Scientist: The target is a DUF1904 family protein from Lacrimispora sp.: MPRLVFKNIEKEDVKKFSLERVEELSRIIGCPQDWITFEYMENTVFNGGIDITKQSLYVEISWFKREQEIQDRLAAEIHSALDKQFGGAREITIIFYELEKENYYENGEHY

The starting binder is a nanobody, numbered sequentially along its chain: QVQLQESGGGLVQAGGSLRLSCAASGSLSGYPVTGWYRQAPGKQREFVAISYEEYIEYAGSVKGRFTISRDNAKNTVYLQMNSLEPEDTAVYYCNVNNRPDEYWGQGTQVTVSA

Modelled complex:
């Protein structure tokens, strides 16, 4: 249910992150581990014609929003874990997108 | 909307047991995830237990001492707490959720004296 999309990071690093972090993320969010998905997305980023893909790391999270305190804790845990995984060498941006029940269809029906 | 009310807290001596109940104002059939959390003074709310179908997980500090369960016929969630320690002193909150919605109880105080 929380859908995490990782951009500008290697597929194997996303797999590693998912294995190492799913338990703690599950505890912060208050959901079963198998509701959290970790998606790898190949991406290229330009700044004024310069390829800056390797300089930036994006985590985009689509979820049914919880309390702001929970969102802040989730962002902090993801940042801390990725920062440690890459030795502080990456600029990490985390963006949350709030899902609306009527816009989320599963098996042909929305919530 | 579901309203949750915890009960069963109180003062107990170390080594003792308490059973917390969390009564729902309506059916729990639409909320497959149930959980217990606790908050000690000056600390953040922390995870205690979660249950979803056959999946059950406990915080390491309570594993083997606490048991989460639910009774759908009575619309009630339970936390059996055995071998209580002073470090278990906190306000305990029950939580039920499905993917889009979550509901919290008001909390019940558990105090474990040495």
């Amino acid at each position: 249910m929380p859908r995490l999309v990782f951009k500008n990071i290697e597929k194997e690093d996303v797999k590693k992150f998912s294995l190492e972090r799913v338990e703690e993320l599950s505890r912060i969010i208050g959901c079963p581990q198998d509701w959290i998905t970790f998606e790898y997305m190949e991406n290229t980023v330009f700044n004024g014609g310069i390829d800056i893909t390797k300089q930036s790391l994006y985590v985009e999270i689509s979820w049914f929003k919880r309390e702001q305190e929970i969102q802040d804790r989730l962002a902090a845990e993801i940042h801390s874990a990725l920062d440690k995984q890459f030795g502080g060498a990456r600029e990490i941006t985390i963006i949350f997108y709030e899902l609306e029940k009527e816009n989320y269809y599963e098996n042909g029906e929305h919530y | 909307q579901v309203q949750l009310q915890e009960s069963g807290g109180g003062l107990v001596q170390a080594g003792g047991s308490l059973r917390l109940s969390c009564a729902a104002s309506g059916s729990l059939s639409g909320y497959p995830v149930t959980g217990w959390y606790r908050q000690a003074p000056g600390k953040q709310r922390e995870f205690v237990a979660i249950s979803y179908e056959e999946y059950i997980e406990y915080a390491g500090s309570v594993k083997g001492r606490f048991t989460i369960s639910r009774d759908n016929a009575k619309n009630t969630v339970y936390l059996q707490m055995n071998s209580l320690e002073p470090e278990d002193t906190a306000v305990y909150y029950c939580n039920v959720n499905n993917r889009p919605d979550e509901y919290w109880g008001q909390g019940t105080q558990v105090t474990v004296s040495a």

All structures and outcomes here are model predictions, untested by experiment.

Does E102D, in the binder's CDR3, make it a better predicted binder?

Colleague: Yes, it does. Aspartate keeps glutamate's packing and salt bridge with target R66, and binder Y37 gains a hydrogen bond to the backbone of target R27. The shorter acid may let the binder settle more snugly. This becomes the baseline.

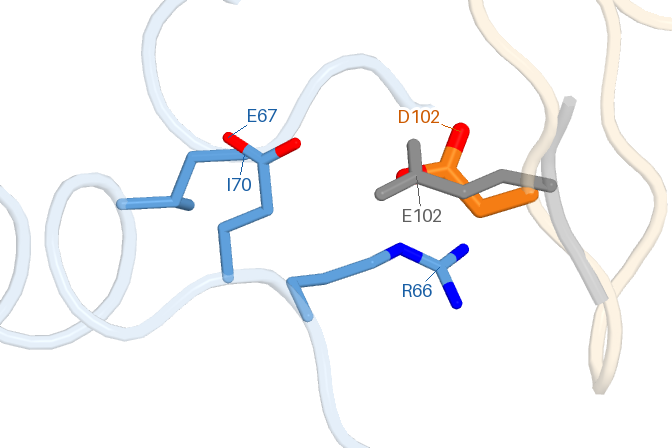
E102D near target R66, E67 and I70, with the old side chain gray, the new one orange and target residues blue. Here and below, any dashes link polar atoms that lie close in one sampled model; the text goes by what most predictions agree on, which may be fewer bonds.

Scientist: How do V33L in CDR1 and N98L in CDR3 together alter the interaction?

Colleague: It is predicted to be greatly diminished. V33 rests against target P32 and W35, while N98 only grazes W35 and R66. The variant has no reliable pose, and neither replacement can be singled out.

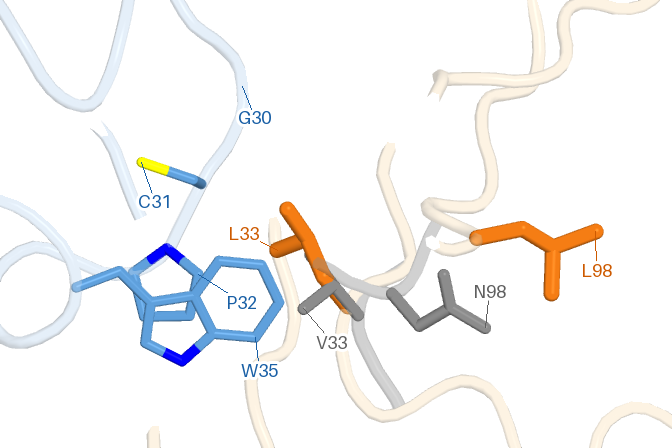
V33L and N98L laid onto the earlier pose, near target G30, C31, P32 and W35.

Scientist: True or false: N97Y, in CDR3, strengthens predicted binding.

Colleague: False; modelled binding gets far weaker. N97 hydrogen-bonds to the backbone of target G30, and with tyrosine no convincing pose emerges. A bulky ring probably cannot fit where the small amide meets the main chain.

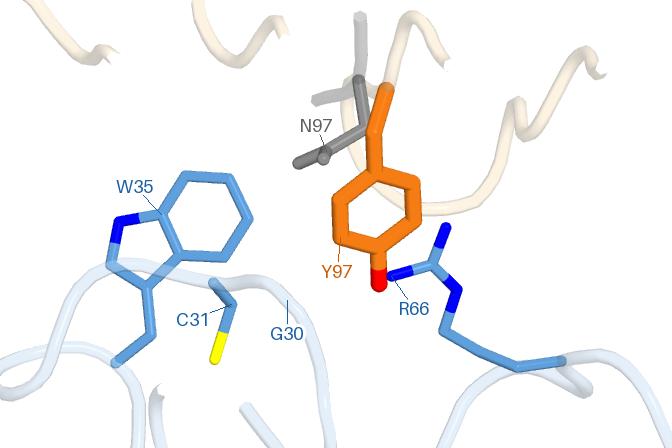
N97Y near target G30, C31, W35 and R66.

Scientist: Does E57Q, in CDR2, improve the binder?

Colleague: No, the prediction is worse. E57 forms a salt bridge with target R27, though it sits near the like-charged E23, both in a helical region. Glutamine hydrogen-bonds to E23 but gives up the bridge, which appears to be worth more than relief from the repulsion.

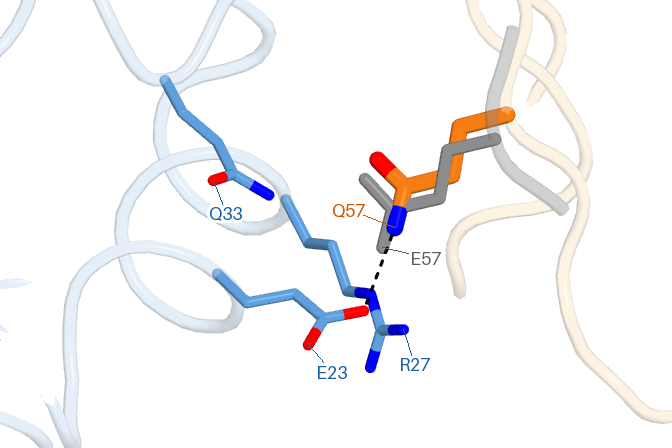
E57Q near target E23, R27 and Q33.

Scientist: What does E57D do to the interaction?

Colleague: The modelled interaction is enhanced. Aspartate keeps the R27 salt bridge, still near E23, and binder Y58 gains a backbone hydrogen bond to R27. The shorter side chain may draw this stretch closer to the target. D57 joins D102 in the baseline.

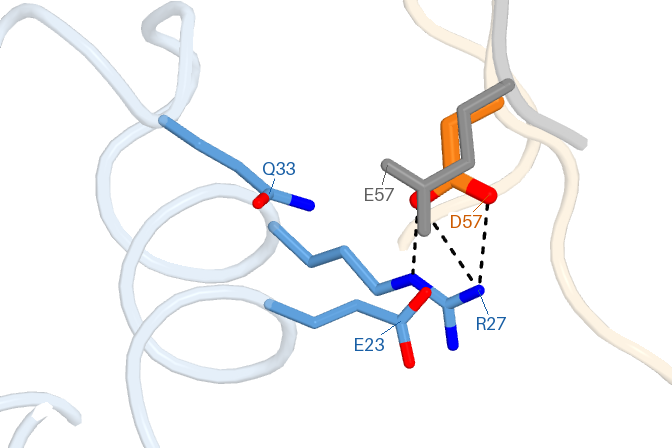
E57D near target E23, R27 and Q33.

Scientist: True or false: D57Y with N98Q strengthens predicted binding.

Colleague: False; it is computed to be much weaker. In the baseline, D57 pairs with target R27 and N98 makes a backbone hydrogen bond to target R66. The variant's placement is uncertain. Losing the acid is a plausible cause, but N98Q could contribute.

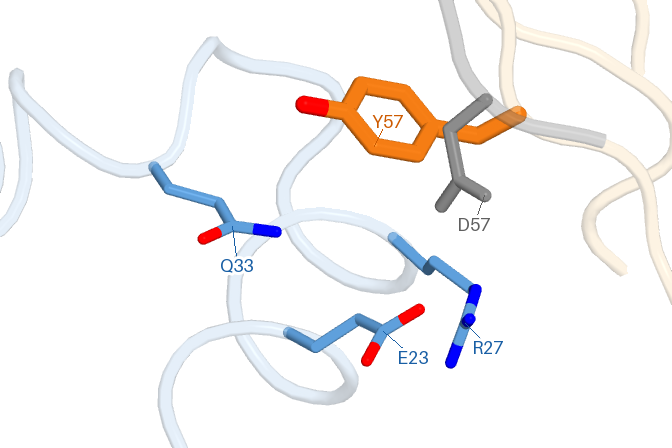
D57Y near target E23, R27 and Q33.

Scientist: Does V33Y make a better binder?

Colleague: No, a far worse one in the prediction. Valine's fit against target P32 and W35 gives way to no dependable pose. Tyrosine could in principle stack on such rings, but there seems to be too little room.

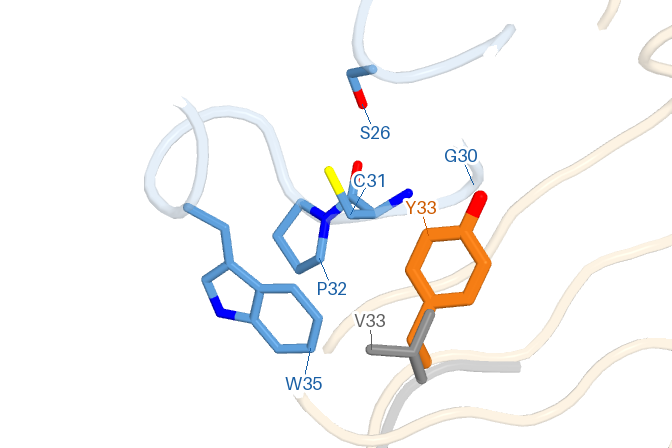
V33Y near target G30, C31, P32 and W35.

Scientist: How do D57K and D102W together change the interaction?

Colleague: It is expected to be sharply diminished. Lysine abandons the R27 salt bridge and only brushes target Q33. D102 by now just packs against R66; tryptophan also reaches target I29, E67 and I70, and binder W104 gains a hydrogen bond to E67. But binder R45 loses its salt bridge to E67, and Y58 and N98 lose their backbone hydrogen bonds. A positive charge near R27 is suspect, though its effect isn't isolated.

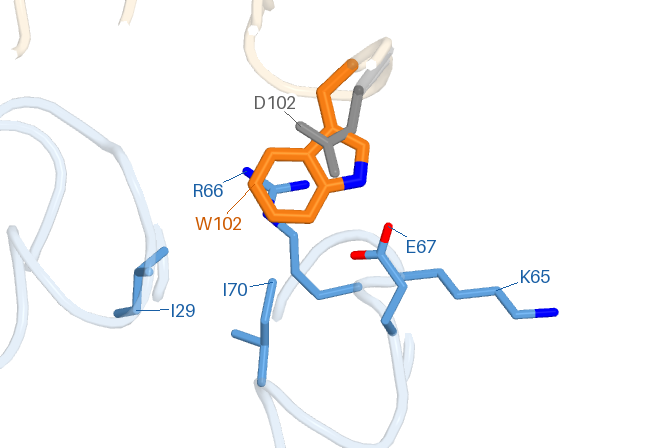
D102W near target I29, R66, E67 and I70.

Scientist: True or false: Y55R in CDR2 with P100A in CDR3 strengthens predicted binding.

Colleague: True, modelled binding improves. Position 55 trades a hydrogen bond to target Q33 for a salt bridge with D34. Alanine packs against target F64, K101 and Y111, as proline does, while binder R99 loses its backbone hydrogen bond to R66 and salt bridge with E106. The new charge pair or a less constrained loop could be helping. Both replacements enter the baseline.

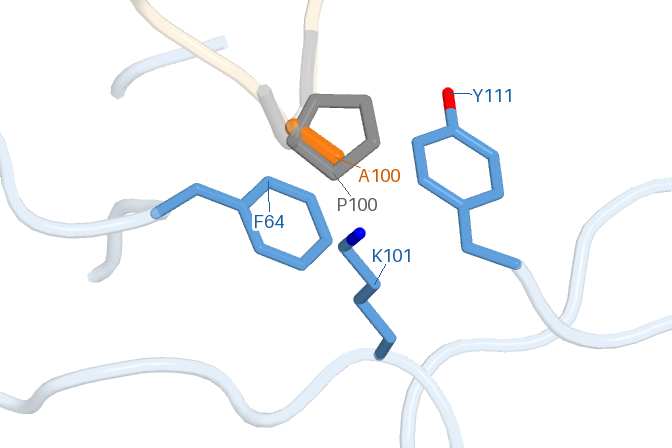
P100A near target F64, K101 and Y111.

Scientist: Does D102M improve the binder?

Colleague: No, it's predicted to be about the same. Methionine keeps the packing against target R66 and adds G30, so a charge seems dispensable here in this baseline. D102 stays.

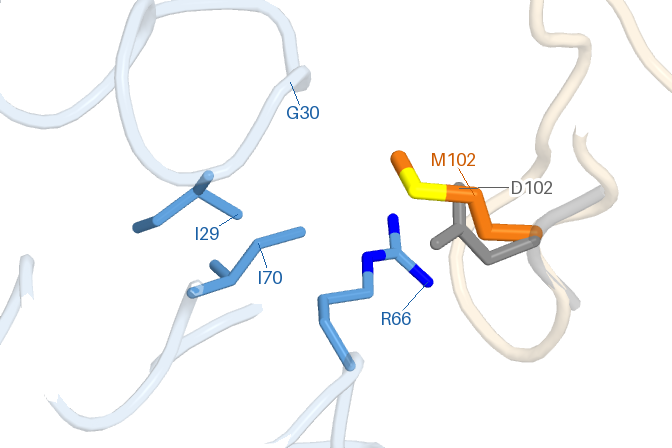
D102M near target I29, G30, R66 and I70.

Scientist: How does Y52H, in CDR2, alter the interaction?

Colleague: It leaves the modelled interaction essentially unaltered. Histidine lies against target P32 and W35 as tyrosine does, so the smaller ring apparently suffices. The baseline keeps Y52.

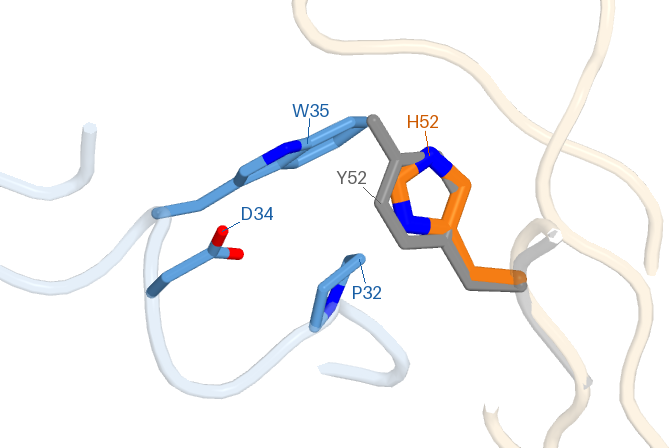
Y52H near target P32, D34 and W35.

Scientist: True or false: Y52A with R55Y strengthens predicted binding.

Colleague: False; computed binding hardly changes. Alanine loses target W35 and scarcely reaches P32. Tyrosine at 55 gives up the D34 salt bridge but packs on P32 and Q33, perhaps making up for the missing ring. Neither Y52 nor R55 looks indispensable, though the baseline retains both.

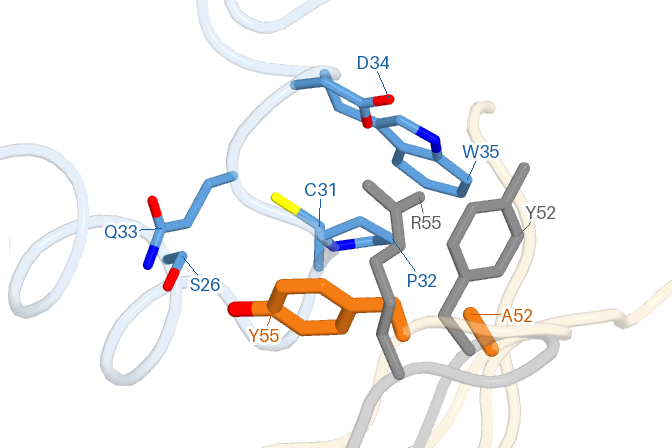
Y52A and R55Y near target P32, Q33, D34 and W35.

Scientist: Does going back with D57E make a better binder?

Colleague: No, a worse one by prediction. Glutamate keeps the R27 salt bridge near E23 and adds a hydrogen bond to target Q33, while binder W104 now touches E67. Yet Y58 loses its backbone hydrogen bond to R27. That mirrors E57D and suggests the acid's length matters.

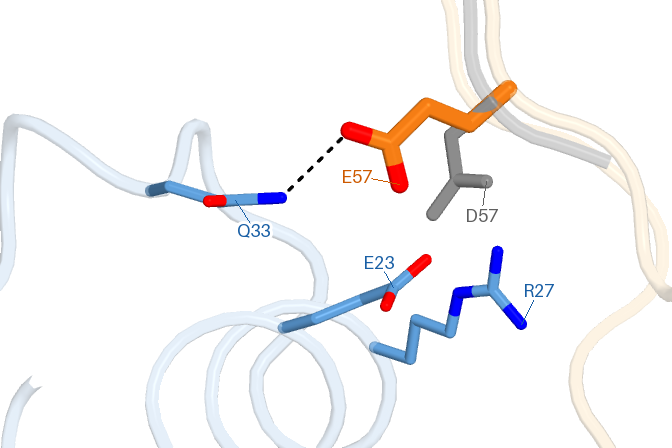
D57E near target E23, R27 and Q33.

Scientist: What does V33I do to the interaction?

Colleague: The predicted interaction is greatly diminished. Isoleucine still packs against target P32 and W35, but binder Y52 loses touch with W35. That contact also disappears in the tolerated Y52A and R55Y design, so it hardly explains a drop this large. The site may simply be too tight for an extra carbon.

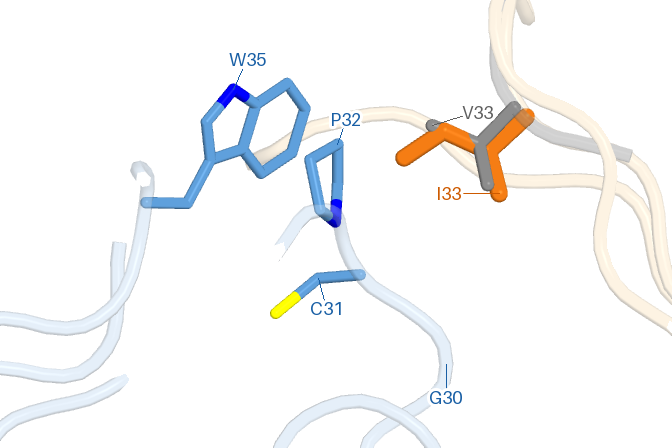
V33I near target G30, C31, P32 and W35.

Scientist: True or false: R99I, in CDR3, strengthens predicted binding.

Colleague: False; modelled binding is essentially unchanged. Arginine packs against target W35 and Y111 without a salt bridge in this baseline. Isoleucine keeps both and adds M1 and F64, with no evident benefit.

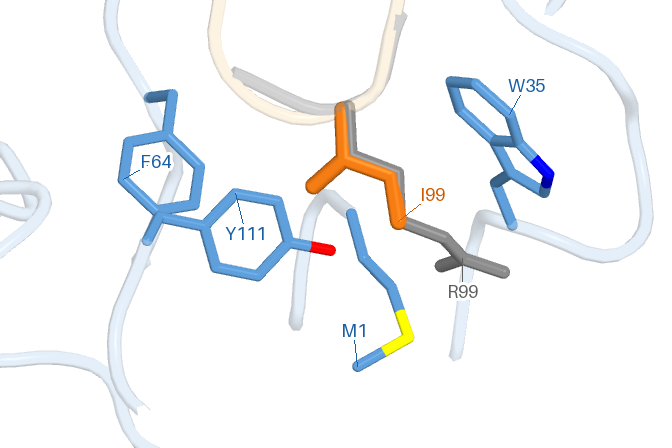
R99I near target M1, W35, F64 and Y111.

Scientist: Does R99M improve the binder?

Colleague: No, the prediction is much the same. Methionine also keeps target W35 and Y111, adding M1 and a backbone hydrogen bond to R66. Nonpolar packing, which arginine's stem can supply too, seems sufficient. R99 stays.

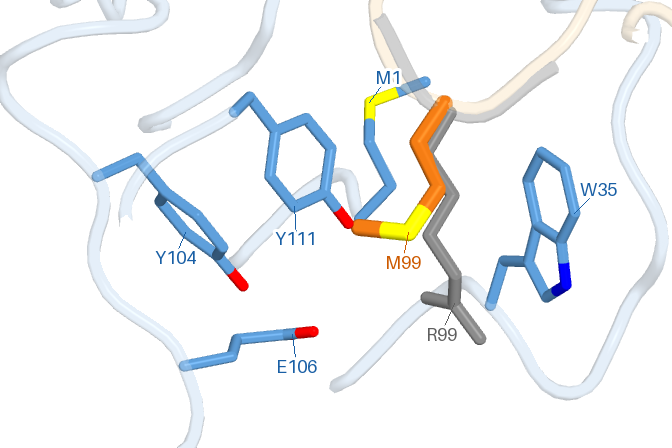
R99M near target M1, W35 and Y111.

Scientist: How do Y52V and D57T together alter the interaction?

Colleague: It is predicted to be much diminished. Valine keeps target P32 but loses W35. Threonine makes no stable contact, and both the R27 salt bridge and Y58's backbone hydrogen bond disappear. The other results at 57 point toward the lost acid, but this pair cannot establish that.

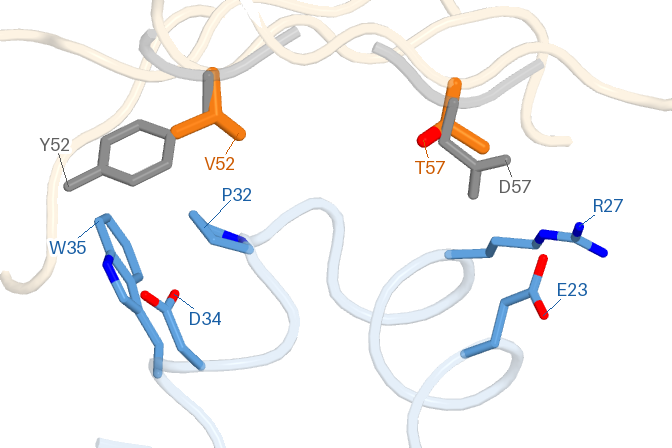
Y52V and D57T near target E23, R27, P32 and W35.

Scientist: Which design is best overall?

Colleague: The one carrying Y55R, E57D, P100A and E102D, with a confidently modelled interface and far better predicted binding than the start: QVQLQESGGGLVQAGGSLRLSCAASGSLSGYPVTGWYRQAPGKQREFVAISYEERIDYAGSVKGRFTISRDNAKNTVYLQMNSLEPEDTAVYYCNVNNRADDYWGQGTQVTVSA

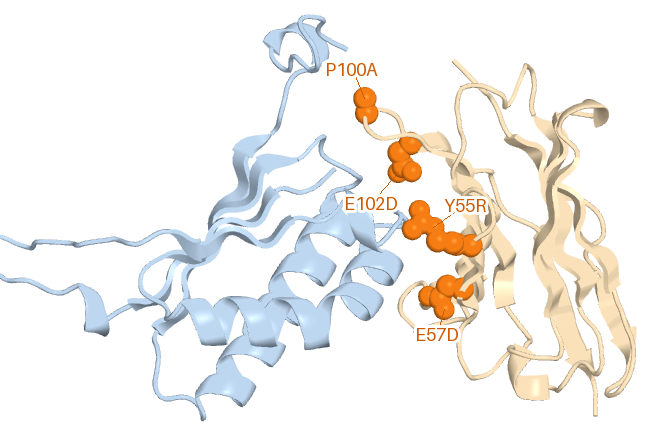
The final complex, with the target pale blue, the binder pale orange and side chains that differ from the start as orange spheres.

Scientist: What does this target want from a binder?

Colleague: The predictions favor a close fit around target G30, P32 and W35, with compact valine at binder 33 and asparagine at 97 bonding to the G30 backbone. At 57 they favor a short acid: aspartate pairs with target R27, which binder Y37, F47 and Y58 also engage.

Binder R45 and D101 add salt bridges to target E67 and K101, and I50 packs on G30 and C31, though none of these is varied. R55, facing target D34, and A100, against F64, K101 and Y111, are favored as a pair.

There is more freedom elsewhere. Position 52 accepts tyrosine or histidine, and 99 accepts arginine, isoleucine or methionine. At 102, against target R66, aspartate is preferred to glutamate and methionine does about as well.

The predictions argue against enlarging 33, putting a bulky ring at 97, and lengthening or removing the acid at 57. Extra contacts alone are no sign of a better design.